# Designing a nanobody against a PemK/MazF family toxin

The target is a bacterial PemK/MazF family toxin from a type II toxin-antitoxin system.

Target sequence: MITFNKGDVILIPFPFTDLSATKQRPAVIISSDQFNNNHKDIIVMAITSQVPSQIPEDEYLLSSADMKTSGLPRKSVIKLGKVVTMNQSLIIKKLGKIPNNTVTSILNQFNVSIVRHQPVP

Starting nanobody, numbered sequentially along the chain: QVQLQESGGGLVQAGGSLRLSCAASAANFDDLGMGWYRQAPGKERAAAAAAFTESITLAADSVKGRFTISRDNAKNTVYLQMNSLKPEDTAVYYCAAGSVADYDYEYWGQGTQVTVSS

Predicted structure:
């Protein structure tokens, strides 16, 4: 049995945002290990290689250290506002993992910037 | 580095069936997301179905229940079984492949014509 954990970088079918369902995209699991073990679904944030010149407060640029274990082939950002609930059976494969402290940082930034609308310093 | 060749197109009467095949020349076929697109005359190319693994597949709503995508990783081949065909399914059907590192499909076949007569 393959288990998926908070901070895992996974490949998922993409079209959680469009009607044409033929692409695959990376995402990071943000739901806790307890949640993942007790539900068919997981909660993830989308990852994109479309890195803007100025990183907005609703995106998180993965550092070199983050990238080292992530399995991602290119410099990437996590789109903090692209939160998706999905069935674990649709996970295509695990690419890698980001560090636990990075997961904590993205969740704090999500809370401050998106949920509470308080600018990150 | 990835070459794709479609086969199995042709002329069929409405209500009939066809099975399309796409043979891939790739070192790492198992890592490719495979898909079928179609382009009807005067229309934009649109996705019909995708097979990301032998068990993880998706189909467009317009073809659900009629089209089934499958893949055989041992043969480097993806299939599209098309049943209950309608004249609206007339199109050039393209096989497409994308790698894990690619957020769009990068490899395309030349296409195979499917014509459904009324």
């Amino acid at each position: 049995m393959i288990t998926f954990n908070k901070g895992d970088v996974i490949l998922i079918p993409f079209p959680f945002t469009d009607l044409s369902a033929t692409k695959q995209r990376p995402a990071v699991i943000i739901s806790s290990d307890q949640f993942n073990n007790n539900h068919k679904d997981i909660i993830v944030m989308a990852i994109t290689s479309q890195v803007p010149s100025q990183i907005p407060e609703d995106e998180y640029l993965l550092s070199s250290a983050d990238m080292k274990t992530s399995g991602l082939p290119r410099k990437s950002v996590i789109k903090l506002g692209k939160v998706v609930t999905m069935n674990q059976s649709l996970i295509i494969k695990k690419l890698g993992k980001i560090p636990n402290n990075t997961v904590t940082s993205i969740l704090n930034q999500f809370n401050v910037s998106i949920v509470r609308h308080q600018p990150v310093p | 580095q990835v070459q794709l060749q479609e086969s199995g197109g042709g002329l069929v009467q409405a209500g009939g069936s066809l099975r399309l095949s796409c043979a891939a020349s790739a070192a790492n076929f198992d890592d490719l997301g495979m898909g079928w697109y179609r382009q009807a005359p005067g229309k934009e190319r649109a996705a019909a179905a995708a097979a990301f693994t032998e068990s993880i597949t998706l189909a467009a709503d317009s073809v659900k229940g009629r089209f089934t995508i499958s893949r055989d990783n041992a043969k480097n081949t993806v299939y599209l079984q098309m049943n209950s065909l309608k004249p609206e399914d007339t199109a050039v059907y393209y096989c497409a492949a994308g790698s894990v590192a690619d957020y769009d499909y990068e490899y395309w076949g030349q296409g195979t014509q499917v014509t459904v007569s009324s």

All structures and binding effects described here are computed, not measured.

1. The first replacement is G98T in the binder's CDR3, where glycine makes a backbone hydrogen bond to target Q24. Predicted binding is stronger than that of the starting design. Threonine only grazes Q24, but in later models it hydrogen-bonds to target T22 and rests against T22 and K23, which may explain the gain. G98T is carried forward.

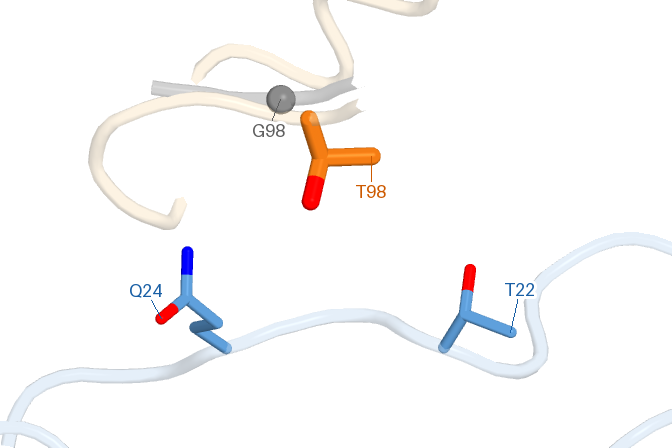
G98T near target T22 and Q24, with the old side chain gray, the new one orange and target residues blue. The close-ups each come from a single predicted structure, whose polar contacts are dashed; a bond that most other predictions lack is treated as absent in the text.

2. E106Y changes a CDR3 glutamate that just brushes target K23. In the model it appears to have no real effect on binding. Tyrosine lies against K23, perhaps only making up for the lost charge attraction. E106 stays.

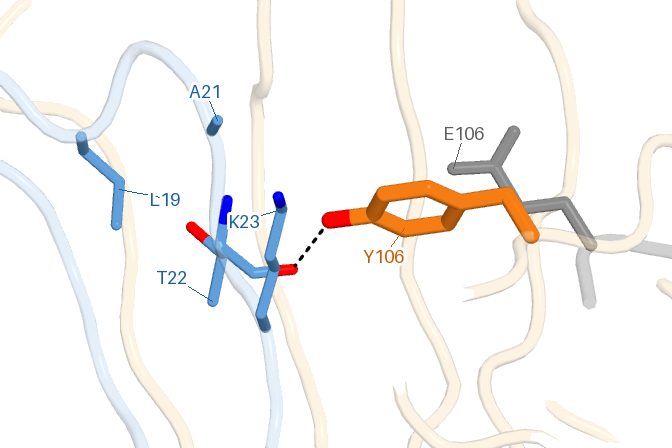
E106Y with target L19, A21, T22 and K23.

3. Y103P replaces a CDR3 tyrosine resting against target P73. The prediction comes out better. Proline itself hardly reaches target K23, but binder framework residues A46 and A47 now meet target D18, with A47 making a backbone-to-backbone hydrogen bond. Binder Y37 and A50 give up contacts with T22, and F52 with K23. Proline probably acts by restricting the loop's shape, and it joins the running best.

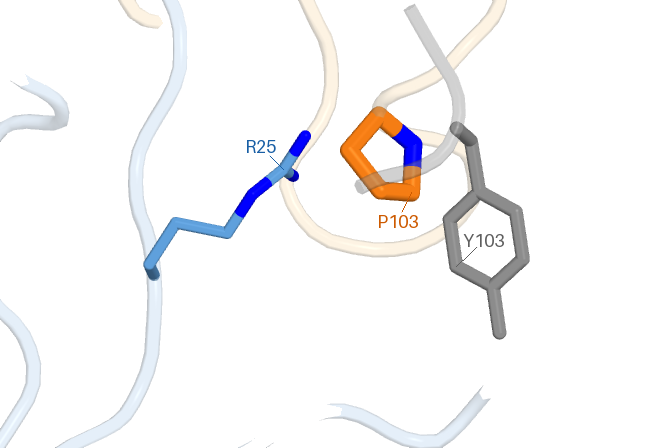
Y103P near target R25, with the old binder laid onto the new pose.

4. P103S swaps that proline, with its marginal K23 contact, for serine. The binder's predicted hold loosens sharply. Serine skims target R74, the A46 and A47 contacts with D18 vanish, and binder A50 and F52 return to T22 and K23. This partial reversal suggests that the proline ring matters, beyond simply removing tyrosine. P103 is kept.

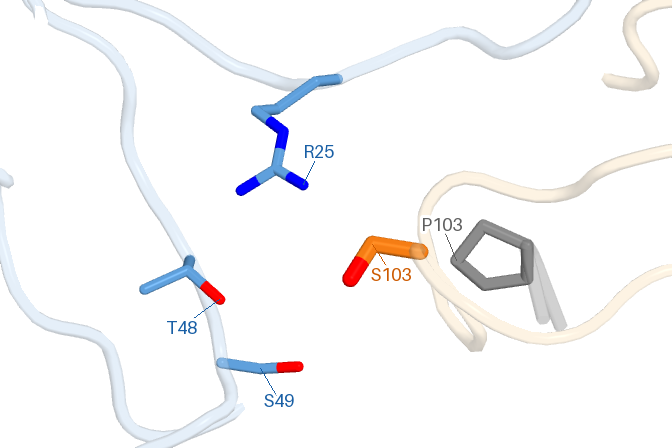
P103S with target R25, T48 and S49.

5. G33A adds a methyl group in CDR1, where glycine lightly touches target T22 and Q24. If you make this replacement, predicted binding goes down. Alanine fits against both residues, and binder Y37 and A47 pick up target S20 and A21, but A46 loses D18 and T98 loses K23. The methyl may nudge the binder off a better seating, so glycine stays.

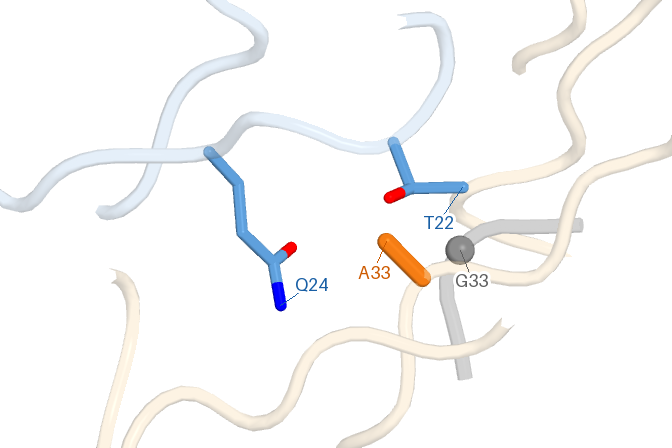
G33A with target T22 and Q24.

6. L32G removes a CDR1 side chain that has little contact with target Q24. Modelled binding is weaker than that of the running best. Glycine is just as marginal there, while the framework's grip on D18 is rearranged, with binder Y37 touching it in place of A46. Leucine may support the loop's shape, and it is retained.

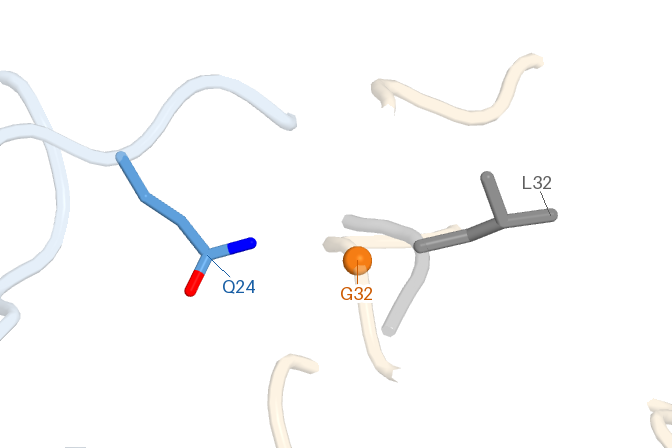
L32G beside target Q24.

7. D104S takes away a CDR3 aspartate at the fringe of target K23 and Q50. It appears to impair predicted binding severely. Serine finds no lasting partner, binder D31 loses its backbone hydrogen bond to Q24, and A46 and A47 lose contacts with D18, although Y37 gains hydrogen bonds to T22. The negative charge probably suits this basic patch, where D104 paired with target R25 in the starting design. Aspartate stays.

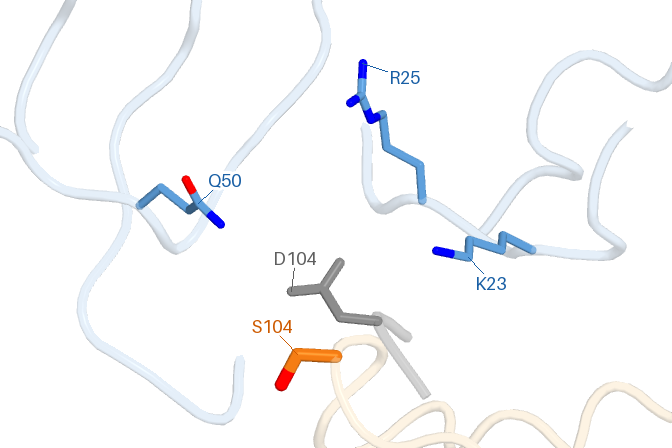
D104S with target K23, R25 and Q50.

8. V100D puts a charge in place of a CDR3 valine lying against target Q24. The computed verdict is much worse, and the binder has no reliable placement. Shielding a carboxylate from water is costly, which could explain it. V100 remains.

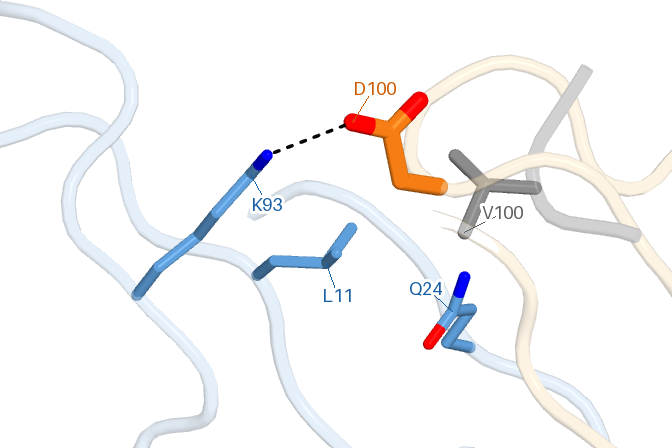
V100D with target L11, Q24 and K93.

9. G35S changes a CDR1 glycine that only just reaches target T22. The modelled hold loosens greatly, leaving no trustworthy complex to inspect. There may be no room for a side chain here, though so faint a contact cannot establish that. Glycine is kept.

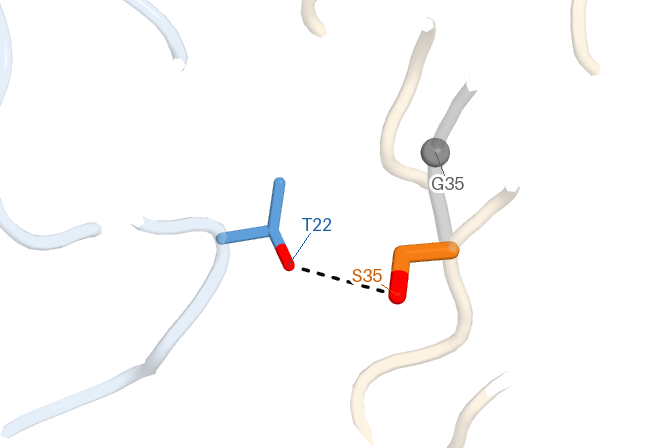
G35S beside target T22.

10. I56V shortens a CDR2 side chain nestled against target L90 and I92. Make this replacement and predicted binding goes up. Valine keeps both contacts, and binder T53 now reaches I92 too. Losing one carbon plausibly lets CDR2 settle closer to this hydrophobic patch. I56V is carried forward.

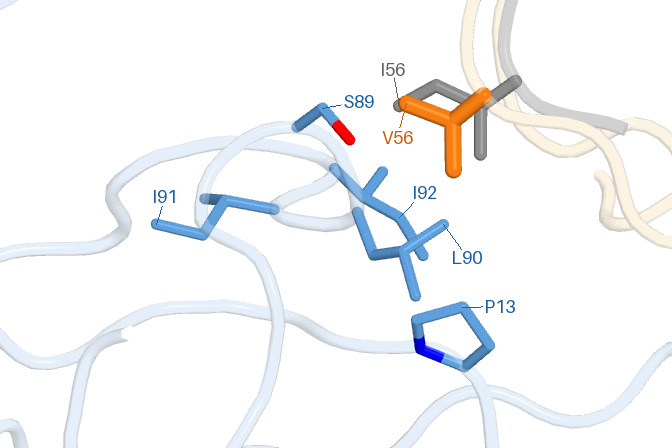
I56V with target P13 and S89 through I92.

11. T98L replaces the binder threonine that hydrogen-bonds to target T22 and sits against T22 and K23. Predicted binding is far weaker than that of the running best, and the model cannot place the binder with confidence. Leucine is bulkier and has no hydroxyl, and either difference could be responsible. T98 stays.

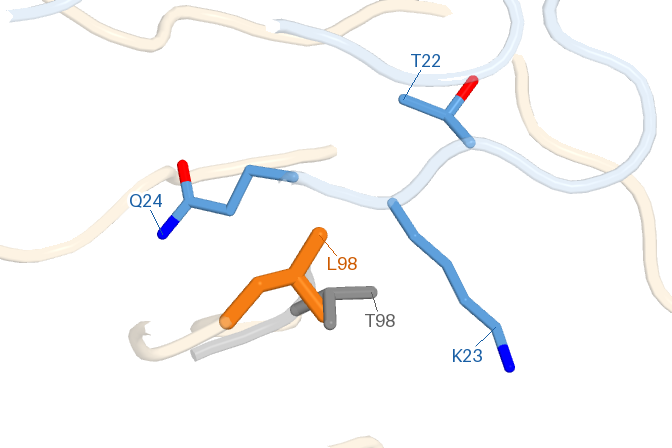
T98L with target T22, K23 and Q24.

12. L58H alters a CDR2 leucine in contact with target P13 and F16. It appears to damage computed binding badly, with no convincing pose emerging. A polar imidazole is probably a poor partner for those two nonpolar rings, so leucine is retained.

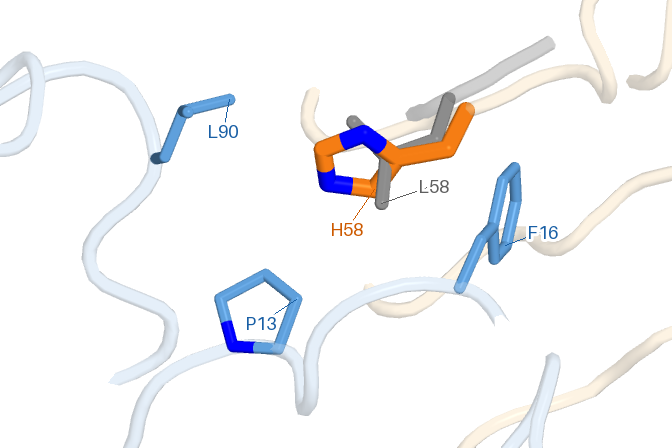
L58H with target P13, F16 and L90.

13. T53K lengthens a CDR2 residue that leans on target I92. The prediction is much worse, and the binding arrangement becomes uncertain. A long, positive side chain likely fits poorly beside I92, especially with target K93 next along the strand. T53 remains.

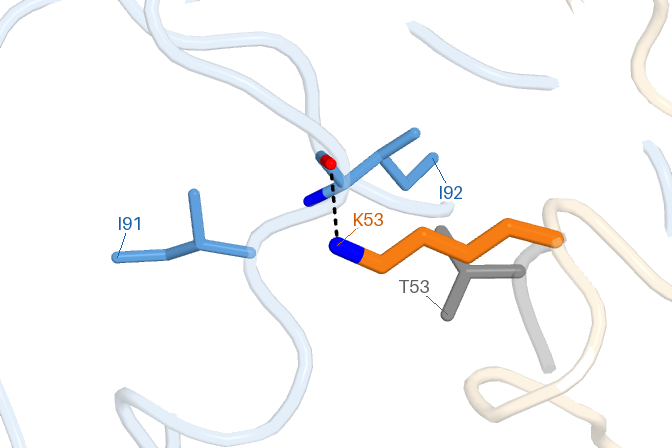
T53K with target I91 and I92.

14. G33P returns to the CDR1 glycine that brushes target T22 and Q24. The predicted hold loosens drastically, and no dependable pose results. Taken with G33A, this suggests that the position needs glycine's small size or its backbone freedom, and glycine is kept.

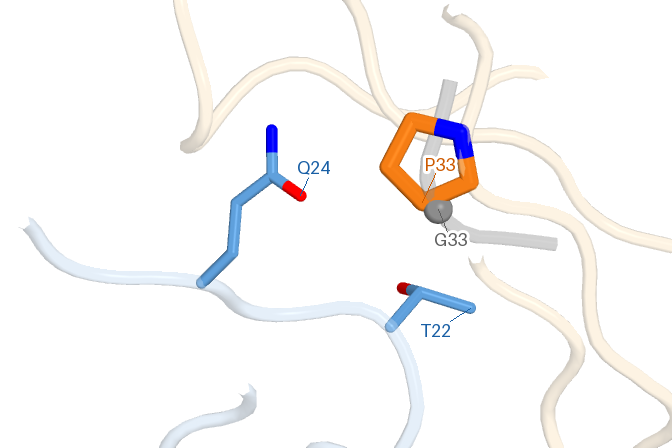
G33P with target T22 and Q24.

15. T98Q offers a longer polar side chain in place of the binder threonine that engages target T22 and K23. With this replacement, modelled binding drops steeply. Glutamine keeps K23 and hydrogen-bonds to Q24, but the binder shifts: Y37 trades target A21 for T22, and A46 and A47 lose contacts with D18. Since leucine also fares poorly, the site seems to want a short side chain, and polarity alone is not enough. T98 stays.

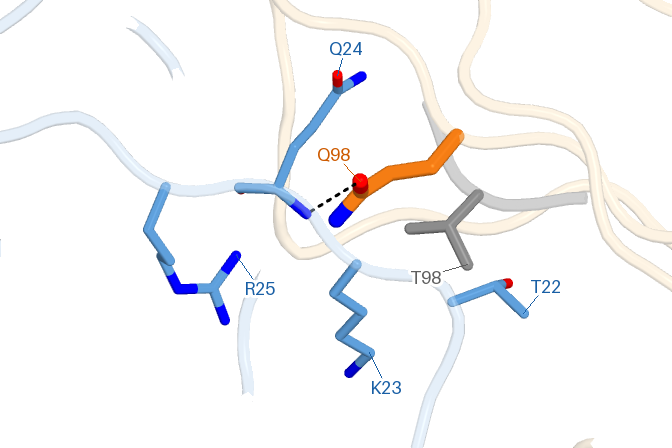
T98Q with target T22 through R25.

16. V56R introduces arginine where the CDR2 valine meets target L90 and I92. Computed binding is far weaker than that of the running best, without a credible pose. A site that prefers valine even to isoleucine probably cannot accommodate a long, charged group. V56 remains.

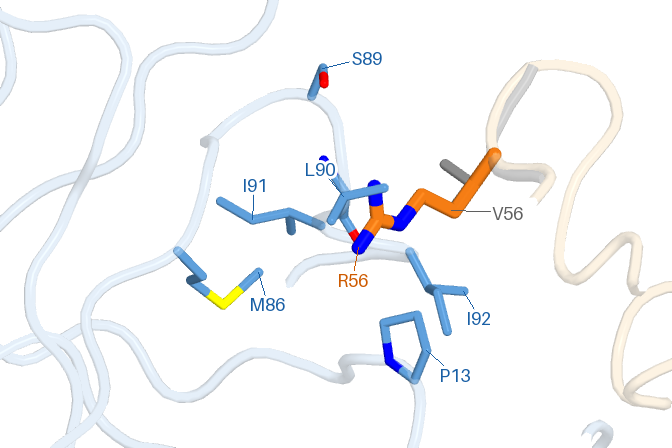
V56R near target P13, L90 and I92, with the variant laid onto the earlier design's pose.

17. F52N removes the CDR2 ring that spans target P13, T22, Q24 and I92. It appears to weaken predicted binding greatly, and the binder's position is left unresolved. A small amide presumably cannot fill the space between these separate stretches of target chain. Phenylalanine is retained.

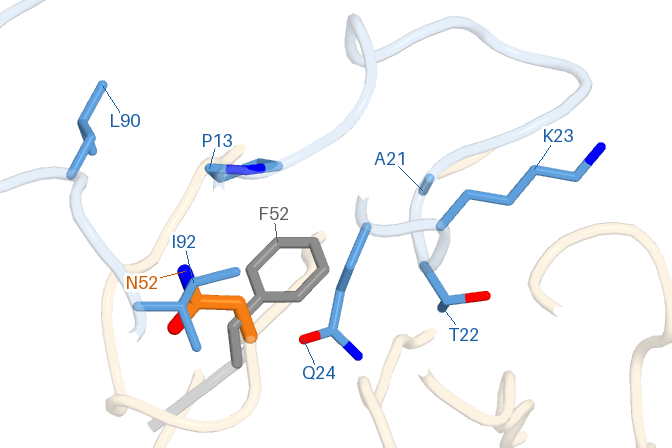
F52N near target P13, T22, Q24 and I92, with the variant laid onto the earlier design's pose.

18. V100S puts a small, neutral, polar residue where the CDR3 valine contacts target Q24. The computed result is much worse, again with no reliable complex. Both serine and aspartate fare badly, so the common cause is more likely the loss of valine's branched, nonpolar bulk than charge alone. V100 stays.

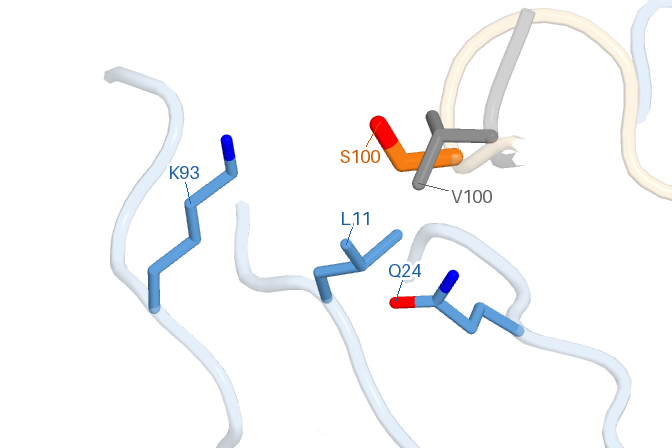
V100S with target L11, Q24 and K93.

The best design overall is I56V/G98T/Y103P, from round 10. It is predicted to bind far better than the starting nanobody, with moderate confidence in the modelled interface.

Final sequence: QVQLQESGGGLVQAGGSLRLSCAASAANFDDLGMGWYRQAPGKERAAAAAAFTESVTLAADSVKGRFTISRDNAKNTVYLQMNSLKPEDTAVYYCAATSVADPDYEYWGQGTQVTVSS

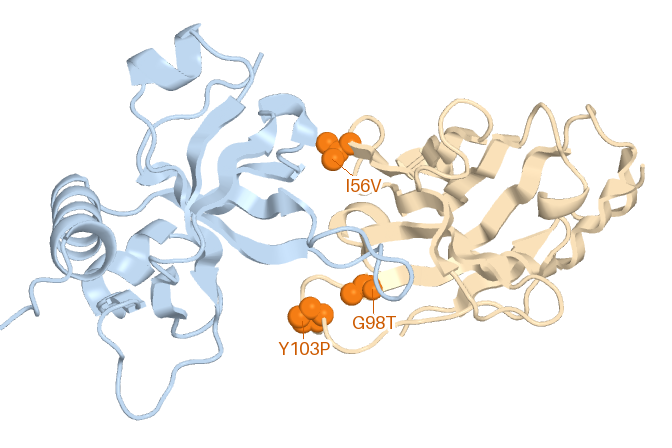
The whole final complex, with the target pale blue, the binder pale orange and the side chains that differ from the start as orange spheres.

The predictions favor a binder that covers the target's hydrophobic P13, F16, L90 and I92 with a closely fitted CDR2: an aromatic ring at 52, a compact threonine at 53, valine at 56 and leucine at 58. Along the target's T22 to Q24 stretch, they favor threonine at binder position 98, short and able to hydrogen-bond, and a nonpolar valine at 100. Proline at 103 seems to help indirectly, accompanying the contacts of framework A46 and A47 with target D18. The binder's D104 and L32 are worth keeping despite their slight contacts. Binder D31 forms a salt bridge with target K93, and Y37 hydrogen-bonds to the backbone of target A21, though neither was varied.

The models argue against adding side chains at binder G33 and G35, lengthening residue 98, or putting charged or more polar groups at 52, 53, 56, 58 and 100. Extra local contacts are no guarantee of better predicted binding, particularly when they come at the expense of the grip on target D18.